# Mutating a nanobody against an iron-molybdenum cofactor biosynthesis protein

The target was a dinitrogenase iron-molybdenum cofactor biosynthesis domain-containing protein from Chlamydiota.

Target sequence: MKILVPSQGEDIISKIDNHFAKAKHFIFMDTDKDVWEIFENEFIHEKHSGDKIANKAKDLKIDTFIVKNIGPHAFDILTNQGIKIFYYEKGSIKDAISKLKKNELSQMFKANKKHGAILGED

Starting nanobody, numbered sequentially rather than by an antibody scheme: EVQLVESGGGVVQPGGSLRLSCAASGFTFSLYSMYWYRQAAGIERELIATINSDGTTYYVDSVKGRFTISRDNSENTMYLQMNSLRAEDTGLYYCARKDPKDFGEFYWGQGTLVTVSS

Predicted complex (target, then binder):
């Protein structure tokens, strides 16, 4: 599995970030090689950063995300690419990945954060 | 700037041992996973071992039990202890680190040559 997780910090013991698109960092994990990496969110200051992260994930052959919150547009882009999305409420990224490997996280089948609800009415 | 400098390569007999070093500079070494790759003549570089910032390791099957990757974060240095060397271990050995701003790209050292021959 190639897993991406929004992170509050720079290491695997950092807590999962509340924000999908506006997290400063992501933690990458390749479970086949038991290796993890820090990614900077290169899109953090851009419009449509969630869309750009989702398209980057396709290019990186990411197959799985663990999130606390995700908006409907980013959710749709990821799932249309065959990327699975799992929910983790709080704790370290190391714990989240461990639970995913044990099938202890719930897969999401819809977004859990309103995205631009006021703007979307326009 | 990111720099990776390998050393410790040489000529050794089959069954012998070598210890490679990778001196790192220009980044916060303790935050990054580090990689050893090798390249035999006419073949693409192949991954042989990884070490995470917390010291956890991965080895490909062909070196498992013979090679040991380690790191000293206080010295910004990664090591590869190679025991029970075989002719097929001959090649140019590279240390590497991924670029967090351009995922999928590596920073590479210049390599150190290991020759296993009778």

All structures and binding outcomes below were computed, and none was measured in an experiment.

## Step 1. L31H/Y35K/Y58E

When L31H/Y35K/Y58E was introduced into the starting design, the first baseline, predicted binding was greatly weakened. In the binder's CDR1, Leu31 had touched target Glu10 and Tyr35 had hydrogen-bonded to target Glu37, while Tyr58 in CDR2 had rested against target Lys33. The new charges looked complementary, yet no reliable complex emerged, perhaps because they could not replace the aromatic packing. The baseline was kept.

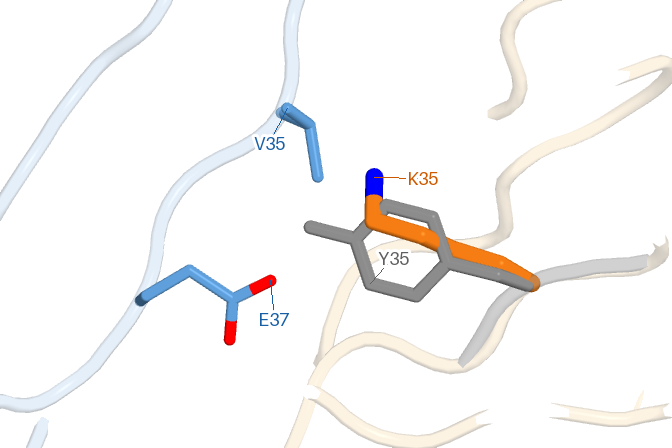
Y35K overlaid on the baseline pose near target Val35 and Glu37, with the old side chain gray, the new one orange and target residues blue. Dashes in these pictures mark polar contacts in a single prediction; a bond that most other predictions lack is treated as absent in the text.

## Step 2. L31K/P100Y

With L31K/P100Y, the binder was expected to bind far less avidly, and both mutations were dropped. Besides replacing the leucine beside target Glu10, they altered CDR3 at Pro100, whose backbone had hydrogen-bonded to that of target Glu40. Tyrosine is bulkier than proline and restrains a loop less, but without a dependable pose neither mutation could be singled out.

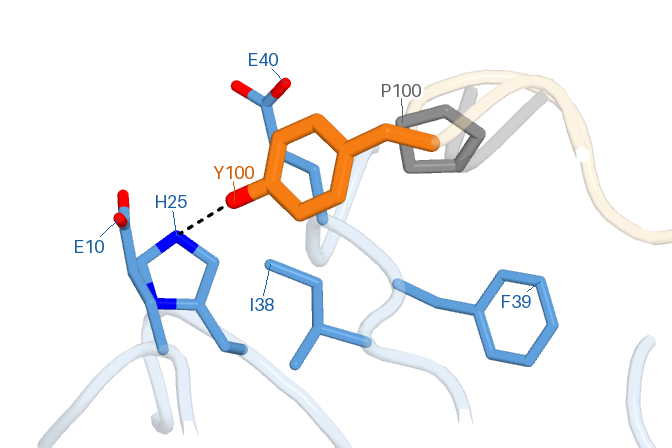
P100Y shown with target Glu10, Ile38, Phe39 and Glu40.

## Step 3. K98R/P100R

Variant K98R/P100R had higher predicted affinity than the baseline and replaced it. In CDR3, Lys98 had lain against target Glu37, and Arg98 reached target Phe39 as well. Binder Arg100 kept the backbone hydrogen bond to target Glu40 and added packing against target Ile38. Long, positive side chains plausibly suited this stretch of alternating acidic and hydrophobic residues, even though binder Asp102 now sat near the like charge of target Glu42.

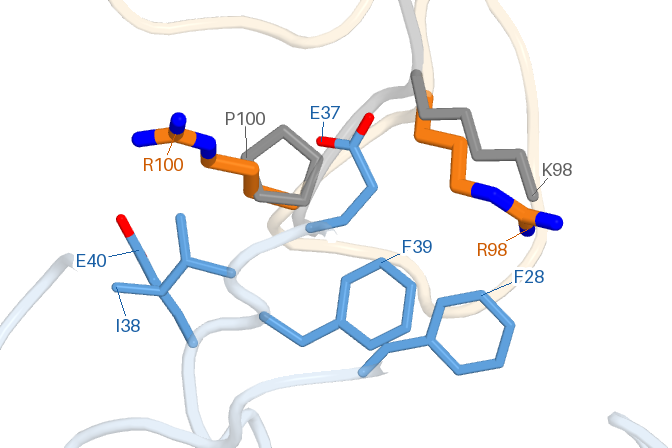
K98R/P100R shown with target Phe28 and Glu37 through Glu40.

## Step 4. N52L/Y58R

Compared with the new baseline, the binder carrying N52L/Y58R showed a large loss of modelled affinity and was set aside. Asn52 in CDR2 had hydrogen-bonded to the backbone of target Asp34 and Trp36, which a leucine side chain cannot do. Binder Arg58 would also have put positive charge beside target Lys33. Either might explain why the variant could not be placed with confidence.

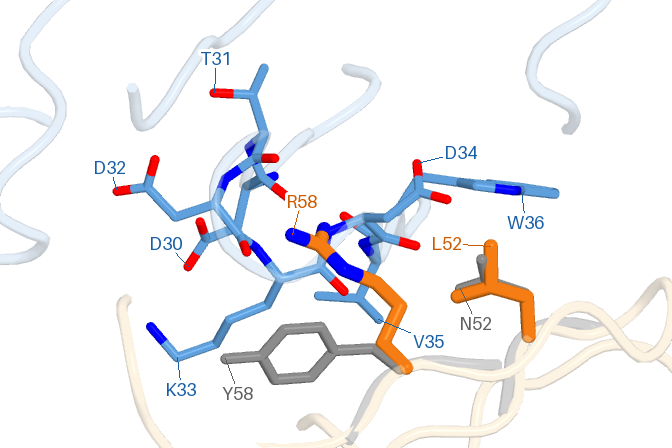
N52L/Y58R overlaid on the baseline pose beside target Lys33 through Trp36.

## Step 5. N52L/F103I

N52L/F103I was a steep regression in predicted binding, so the baseline stood. Phe103 in CDR3 had nestled among target Phe26, Phe39, Glu40, Lys56 and Leu60. Isoleucine preserved its hydrophobic character in a smaller shape, but the binder again lacked the Asn52 amide. No credible pose remained from which to judge the isoleucine itself.

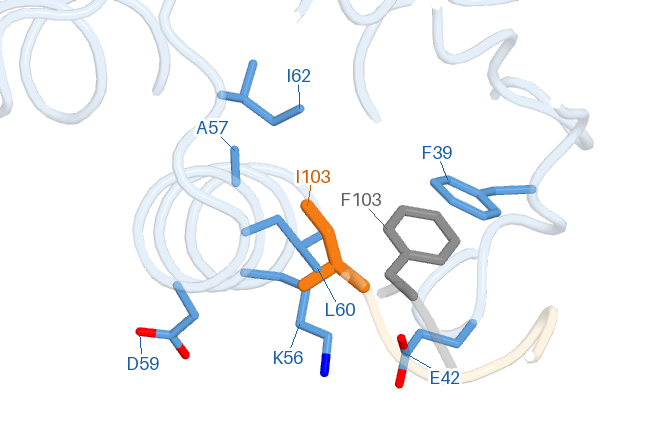
F103I overlaid on the baseline pose near target Phe39, Lys56 and Leu60.

## Step 6. Y58R/F103I/E105S

Introducing Y58R/F103I/E105S sharply weakened computed binding, and the mutations were not retained. Glu105 in CDR3 had made no lasting contact, whereas binder Tyr58 and Phe103 had both pressed against the target. Repulsion between binder Arg58 and target Lys33 was one possible cause, although the variant's placement was too uncertain to confirm it.

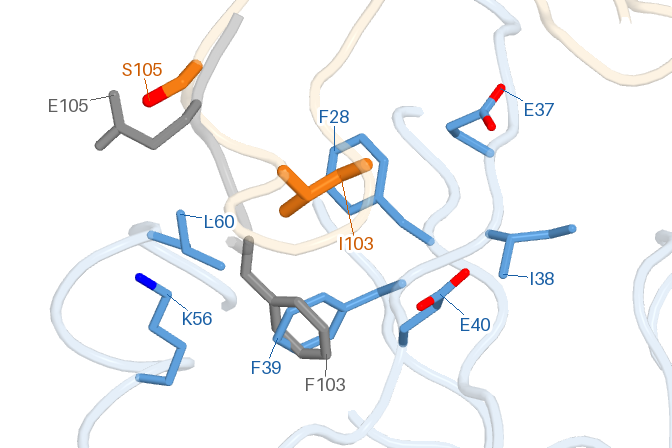
F103I/E105S shown with target Phe28, Glu37, Phe39 and Leu60.

## Step 7. R98F/G104F

With R98F/G104F, the binder was predicted to hold the target much less tightly, leaving the baseline in place. Binder Phe98 met target Glu37 and Phe39 just as arginine had. Gly104 in CDR3 had only grazed target Phe39 and Leu60, while Phe104 packed against target Asp59 and Leu60. These contacts did not explain the loss. Removing a positive charge beside a glutamate, or a flexible glycine from the loop, may have mattered.

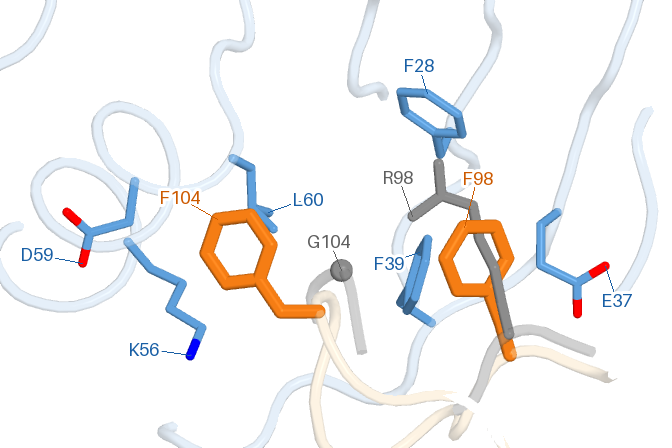
R98F/G104F shown with target Glu37, Phe39, Asp59 and Leu60.

## Step 8. S33R/F103Y

Variant S33R/F103Y had far lower predicted affinity than the baseline and was discarded. Ser33 in CDR1 had hydrogen-bonded to target Glu37 and the backbone of target Trp36, a close approach that probably left little room for arginine. Binder Tyr103 would have brought a hydroxyl into largely hydrophobic surroundings. No trustworthy complex was obtained to separate these possibilities.

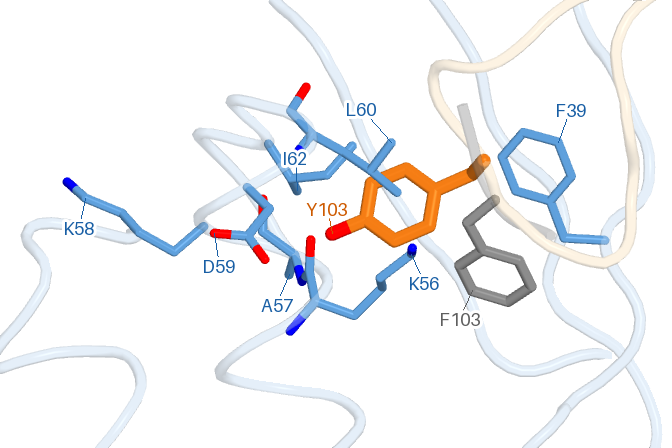
F103Y overlaid on the baseline pose near target Phe39, Lys56 and Leu60.

## Step 9. N52Y/D102G/F103I

Relative to the baseline, N52Y/D102G/F103I brought a large loss of computed affinity and was not adopted. A bulky ring replaced the binder's backbone-bonding Asn52. In CDR3, replacing Asp102 removed a like charge near target Glu42 but also sacrificed a salt bridge to target Lys56. The pose was unresolved, and the contribution of binder Ile103 was again obscured.

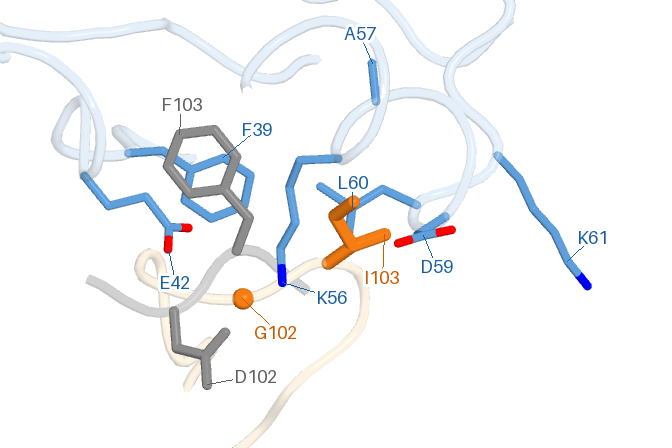
D102G/F103I overlaid on the baseline pose near target Phe39, Glu42, Lys56 and Leu60.

## Step 10. Y58I/R98G

Y58I/R98G marked a severe decline in predicted binding, and the baseline was retained. The binder gave up both the CDR2 ring that lay against target Lys33 and the CDR3 side chain that spanned target Glu37 and Phe39. Losing packing in separate loops at once could account for the absence of a well-defined complex.

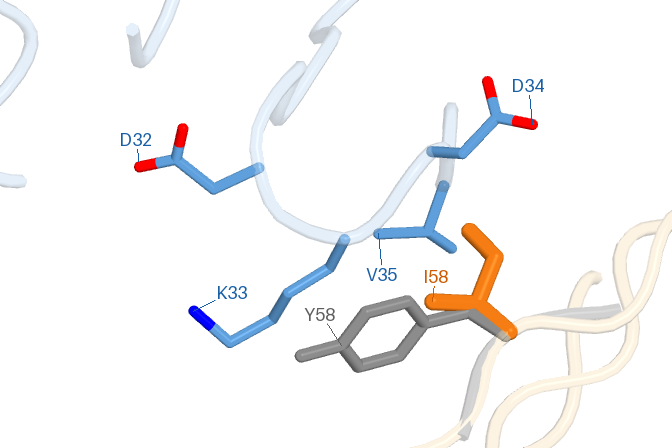
Y58I overlaid on the baseline pose beside target Asp32 through Val35.

## Step 11. D102E/F103T/G104R

When D102E/F103T/G104R was introduced, modelled binding fell steeply, so the variant went no further. In CDR3, Glu102 kept the charge that had paired with target Lys56, but on a longer side chain. Binder Thr103 offered less hydrophobic surface to target Phe39 and Leu60, and binder Arg104 added bulk and charge nearby. The loop may have become too polar for this patch, though no reliable pose showed it.

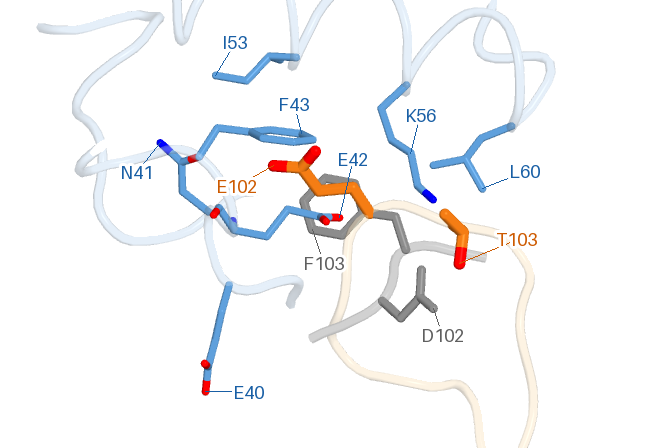
D102E/F103T overlaid on the baseline pose near target Glu42, Lys56 and Leu60.

## Step 12. R100E/G104A

With R100E/G104A, the binder was expected to bind far less avidly, and the baseline stayed. Binder Arg100 had lain against target Ile38, between target Glu37 and Glu40, where a negative charge would probably be repelled. Binder Ala104 added only a methyl group but could have restricted the loop. The variant found no convincing position on the target.

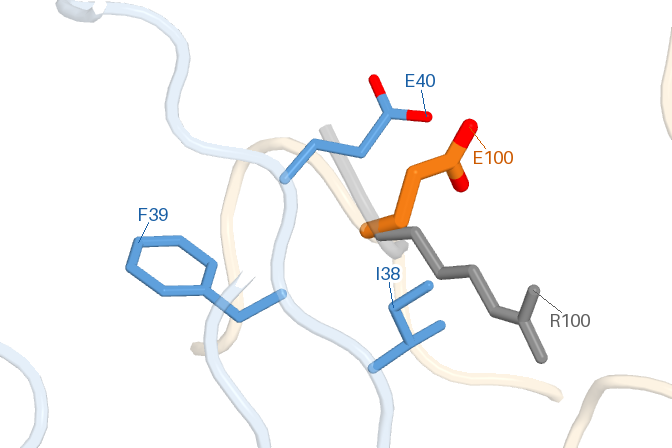
R100E shown with target Ile38, Phe39 and Glu40.

## Step 13. L31S/D99N/F103I

Variant L31S/D99N/F103I had much higher predicted affinity and became the baseline. Binder Leu31 had by now no steady contact, and Ser31 merely brushed target Glu37. In CDR3, Asp99 had grazed target Phe39, while Asn99 had no stable partner. Binder Ile103 kept target Phe39 and Leu60 as neighbours but exchanged target Phe26, Glu40 and Lys56 for Phe28 and Glu37.

Elsewhere, Thr50 in CDR2 gained a hydrogen bond to the backbone of target Lys33. Binder Arg98 shifted from target Phe39 to Phe28, binder Arg100 reached target Glu37, and binder Asp102 no longer lay close to target Glu42. The smaller isoleucine and the removal of a negative charge may have let CDR3 settle better on this acidic surface. No mutation could take sole credit, particularly as F103I had fared badly in other combinations.

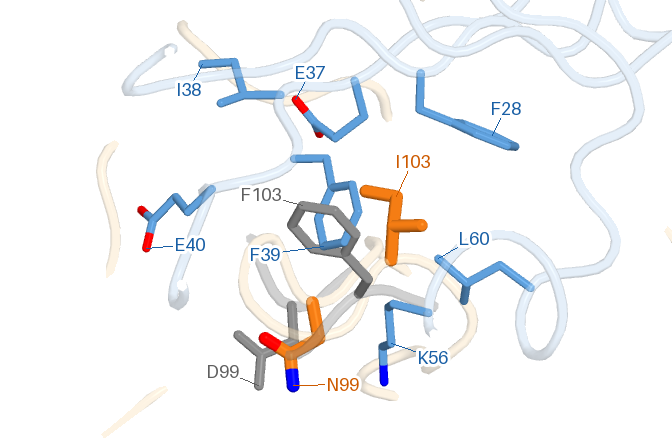
D99N/F103I shown with target Phe28, Glu37, Phe39 and Leu60.

## Step 14. Y58R/D102G/I103F

Against this new baseline, the binder carrying Y58R/D102G/I103F showed a large loss of predicted affinity and was dropped. It restored phenylalanine at binder position 103, but also removed the salt bridge to target Lys56 and replaced the tyrosine beside target Lys33 with a like charge. Its lack of a settled pose therefore could not be blamed on the reversion alone.

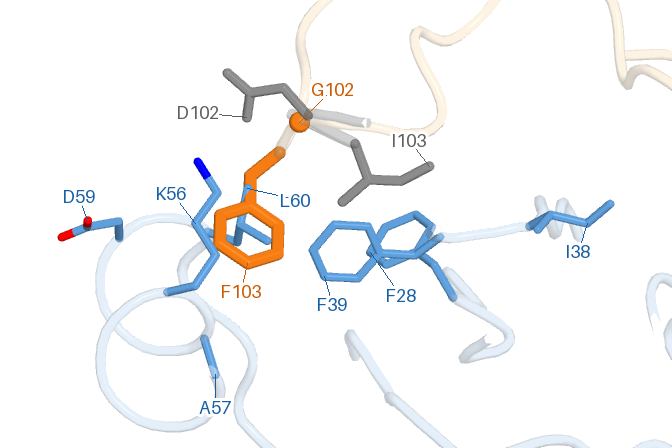
D102G/I103F overlaid on the baseline pose near target Phe28, Phe39, Lys56 and Leu60.

## Step 15. S33N/N52S/R100S

S33N/N52S/R100S was a major regression in computed binding and was not carried forward. Binder Ser33 and Asn52 had both hydrogen-bonded to the backbone of target Trp36, and binder Arg100 had formed a salt bridge with target Glu37. All the replacements were polar, yet no dependable complex formed, suggesting that side-chain length or charge mattered too.

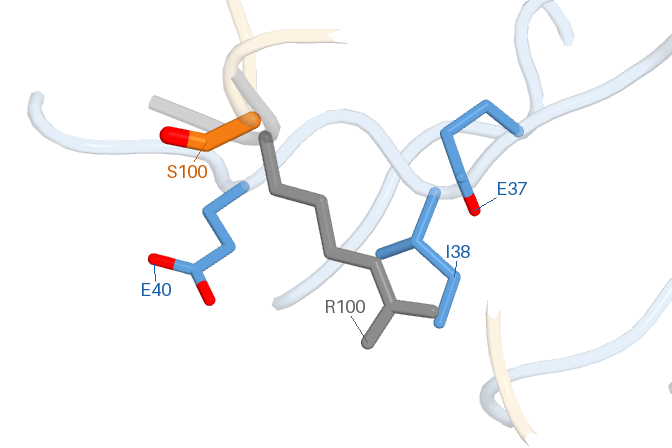
R100S overlaid on the baseline pose beside target Glu37, Ile38 and Glu40.

## Step 16. N52S/Y58R

When N52S/Y58R was introduced, predicted binding was greatly weakened, and the baseline held. The binder adopted a different pose, with these CDR2 positions leaving target Lys33 through Trp36. Its Ser52 skimmed target Glu10, while its Arg58 formed a salt bridge with target Asp11 and lay against target Ile13 and Ser14. The new contacts apparently did not compensate for the original arrangement.

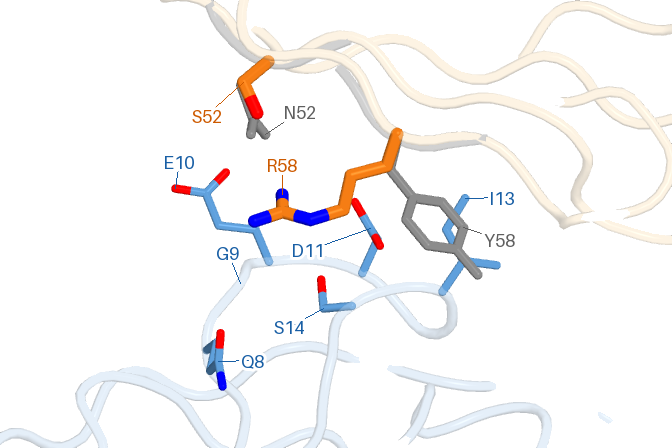
N52S/Y58R near target Glu10, Asp11, Ile13 and Ser14, with the baseline binder overlaid on the variant's pose.

## Step 17. N52L/D102T/E105V

With N52L/D102T/E105V, the binder was expected to bind much more weakly and was set aside. Its Leu52 could not supply side-chain hydrogen bonds to the target backbone, and its Thr102 had no charge to pair with target Lys56. These seemed likelier causes than the change at binder Glu105, which had no steady partner, but the modelled placement was unreliable.

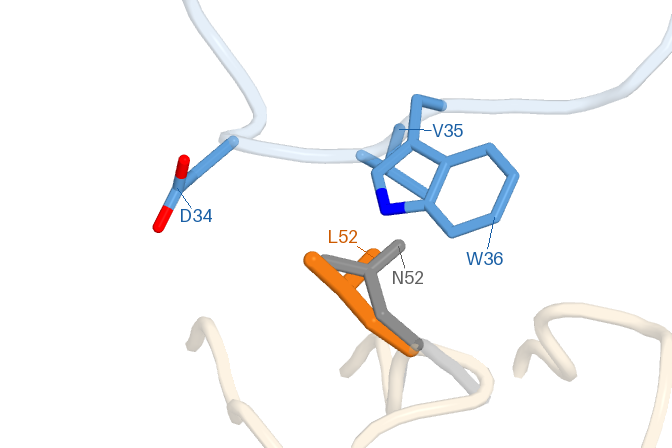
N52L overlaid on the baseline pose beside target Asp34, Val35 and Trp36.

## Step 18. Y32Q/T57Y/Y58E

Variant Y32Q/T57Y/Y58E had far lower modelled affinity than the baseline and was not kept. In CDR1, Tyr32 had packed against target Glu37, and Gln32 hydrogen-bonded to it instead, as did binder Tyr35. That glutamate, however, lost its hydrogen bond to the backbone of binder Ser33 and its packing and salt bridge with binder Arg100.

In CDR2, Tyr57 barely reached target Asp34, like the threonine before it, while binder Glu58 lay against target Lys33 and the like-charged Asp34. The exchange of partners around target Glu37 may have cost more than it returned.

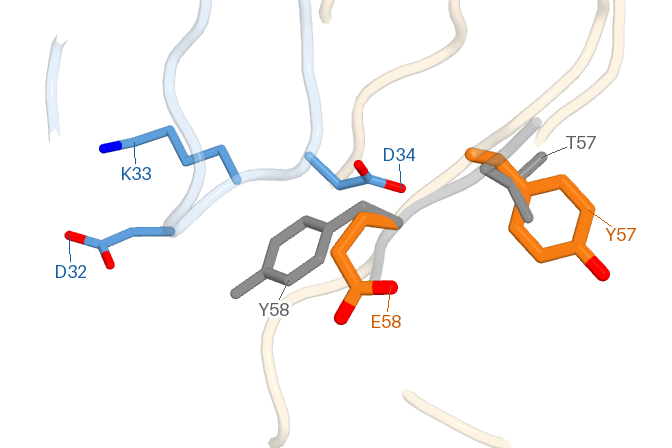
T57Y/Y58E shown with target Asp32, Lys33 and Asp34.

## Step 19. S31K/N52Y/D102G

In comparison with the baseline, S31K/N52Y/D102G produced a large loss of predicted affinity and was discarded. Binder Ser31 had only brushed target Glu37, which a lysine might have attracted. Any such benefit was probably outweighed by losing the hydrogen bonds of binder Asn52 and the salt bridge of binder Asp102. No credible complex was found.

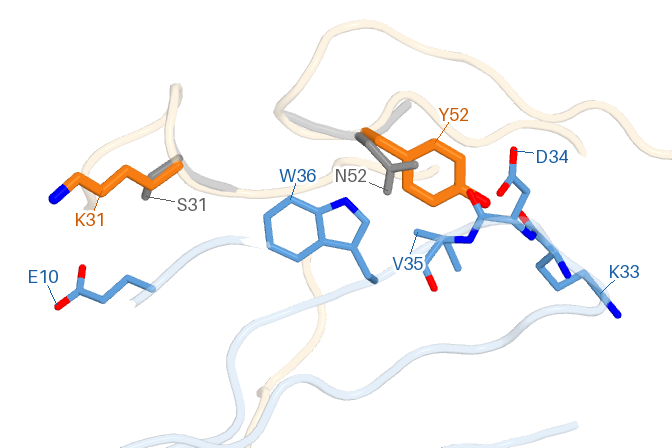
S31K/N52Y overlaid on the baseline pose near target Glu10 and Lys33 through Trp36.

## What the predictions favored

The best design was that of step 13. It carried L31S/K98R/D99N/P100R/F103I and ranked far above the start, with a confidently predicted interface.

Final sequence: EVQLVESGGGVVQPGGSLRLSCAASGFTFSSYSMYWYRQAAGIERELIATINSDGTTYYVDSVKGRFTISRDNSENTMYLQMNSLRAEDTGLYYCARRNRKDIGEFYWGQGTLVTVSS

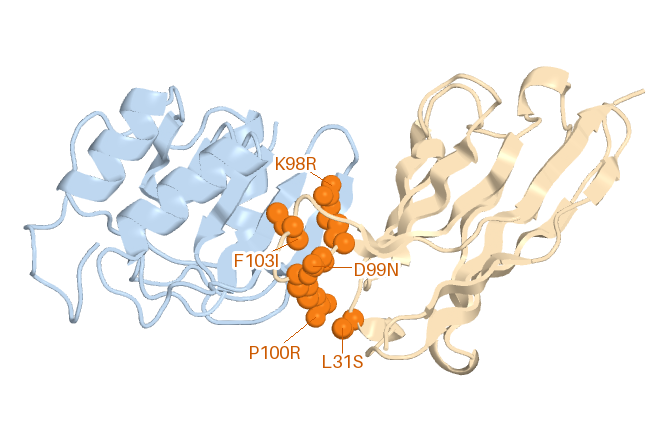
The whole final complex, with the target pale blue, the binder pale orange and side chains that differ from the start as orange spheres.

The predictions favored a binder that followed the target from Lys33 to Glu40 and hydrogen-bonded to its backbone. The binder's small polar Ser33, Thr50 and Asn52 did this, together with the main chain of its Arg100. Binder Tyr58 and framework Leu47 packed against target Lys33, and binder Tyr35 against target Val35.

Around target Glu37 and Glu40, the models favored long positive side chains, namely binder Arg98, Arg100 and Lys101, alongside the ring of binder Tyr32. Acidic Asp102 in CDR3 paired with target Lys56, and its hydrophobic neighbour Ile103 met target Phe28, Phe39 and Leu60, in a design with neutral residues at binder positions 31 and 99.

Every variant that replaced binder Ser33, Asn52, Tyr58, Asp102 or Gly104, or removed the positive charge at 98 or 100, was predicted to bind far worse. Because mutations always came in groups, these were cautions rather than proven requirements. On balance, the predictions favored preserving the backbone hydrogen bonds while avoiding added bulk at binder positions 33 and 104, charge at 58 and polar groups at 103.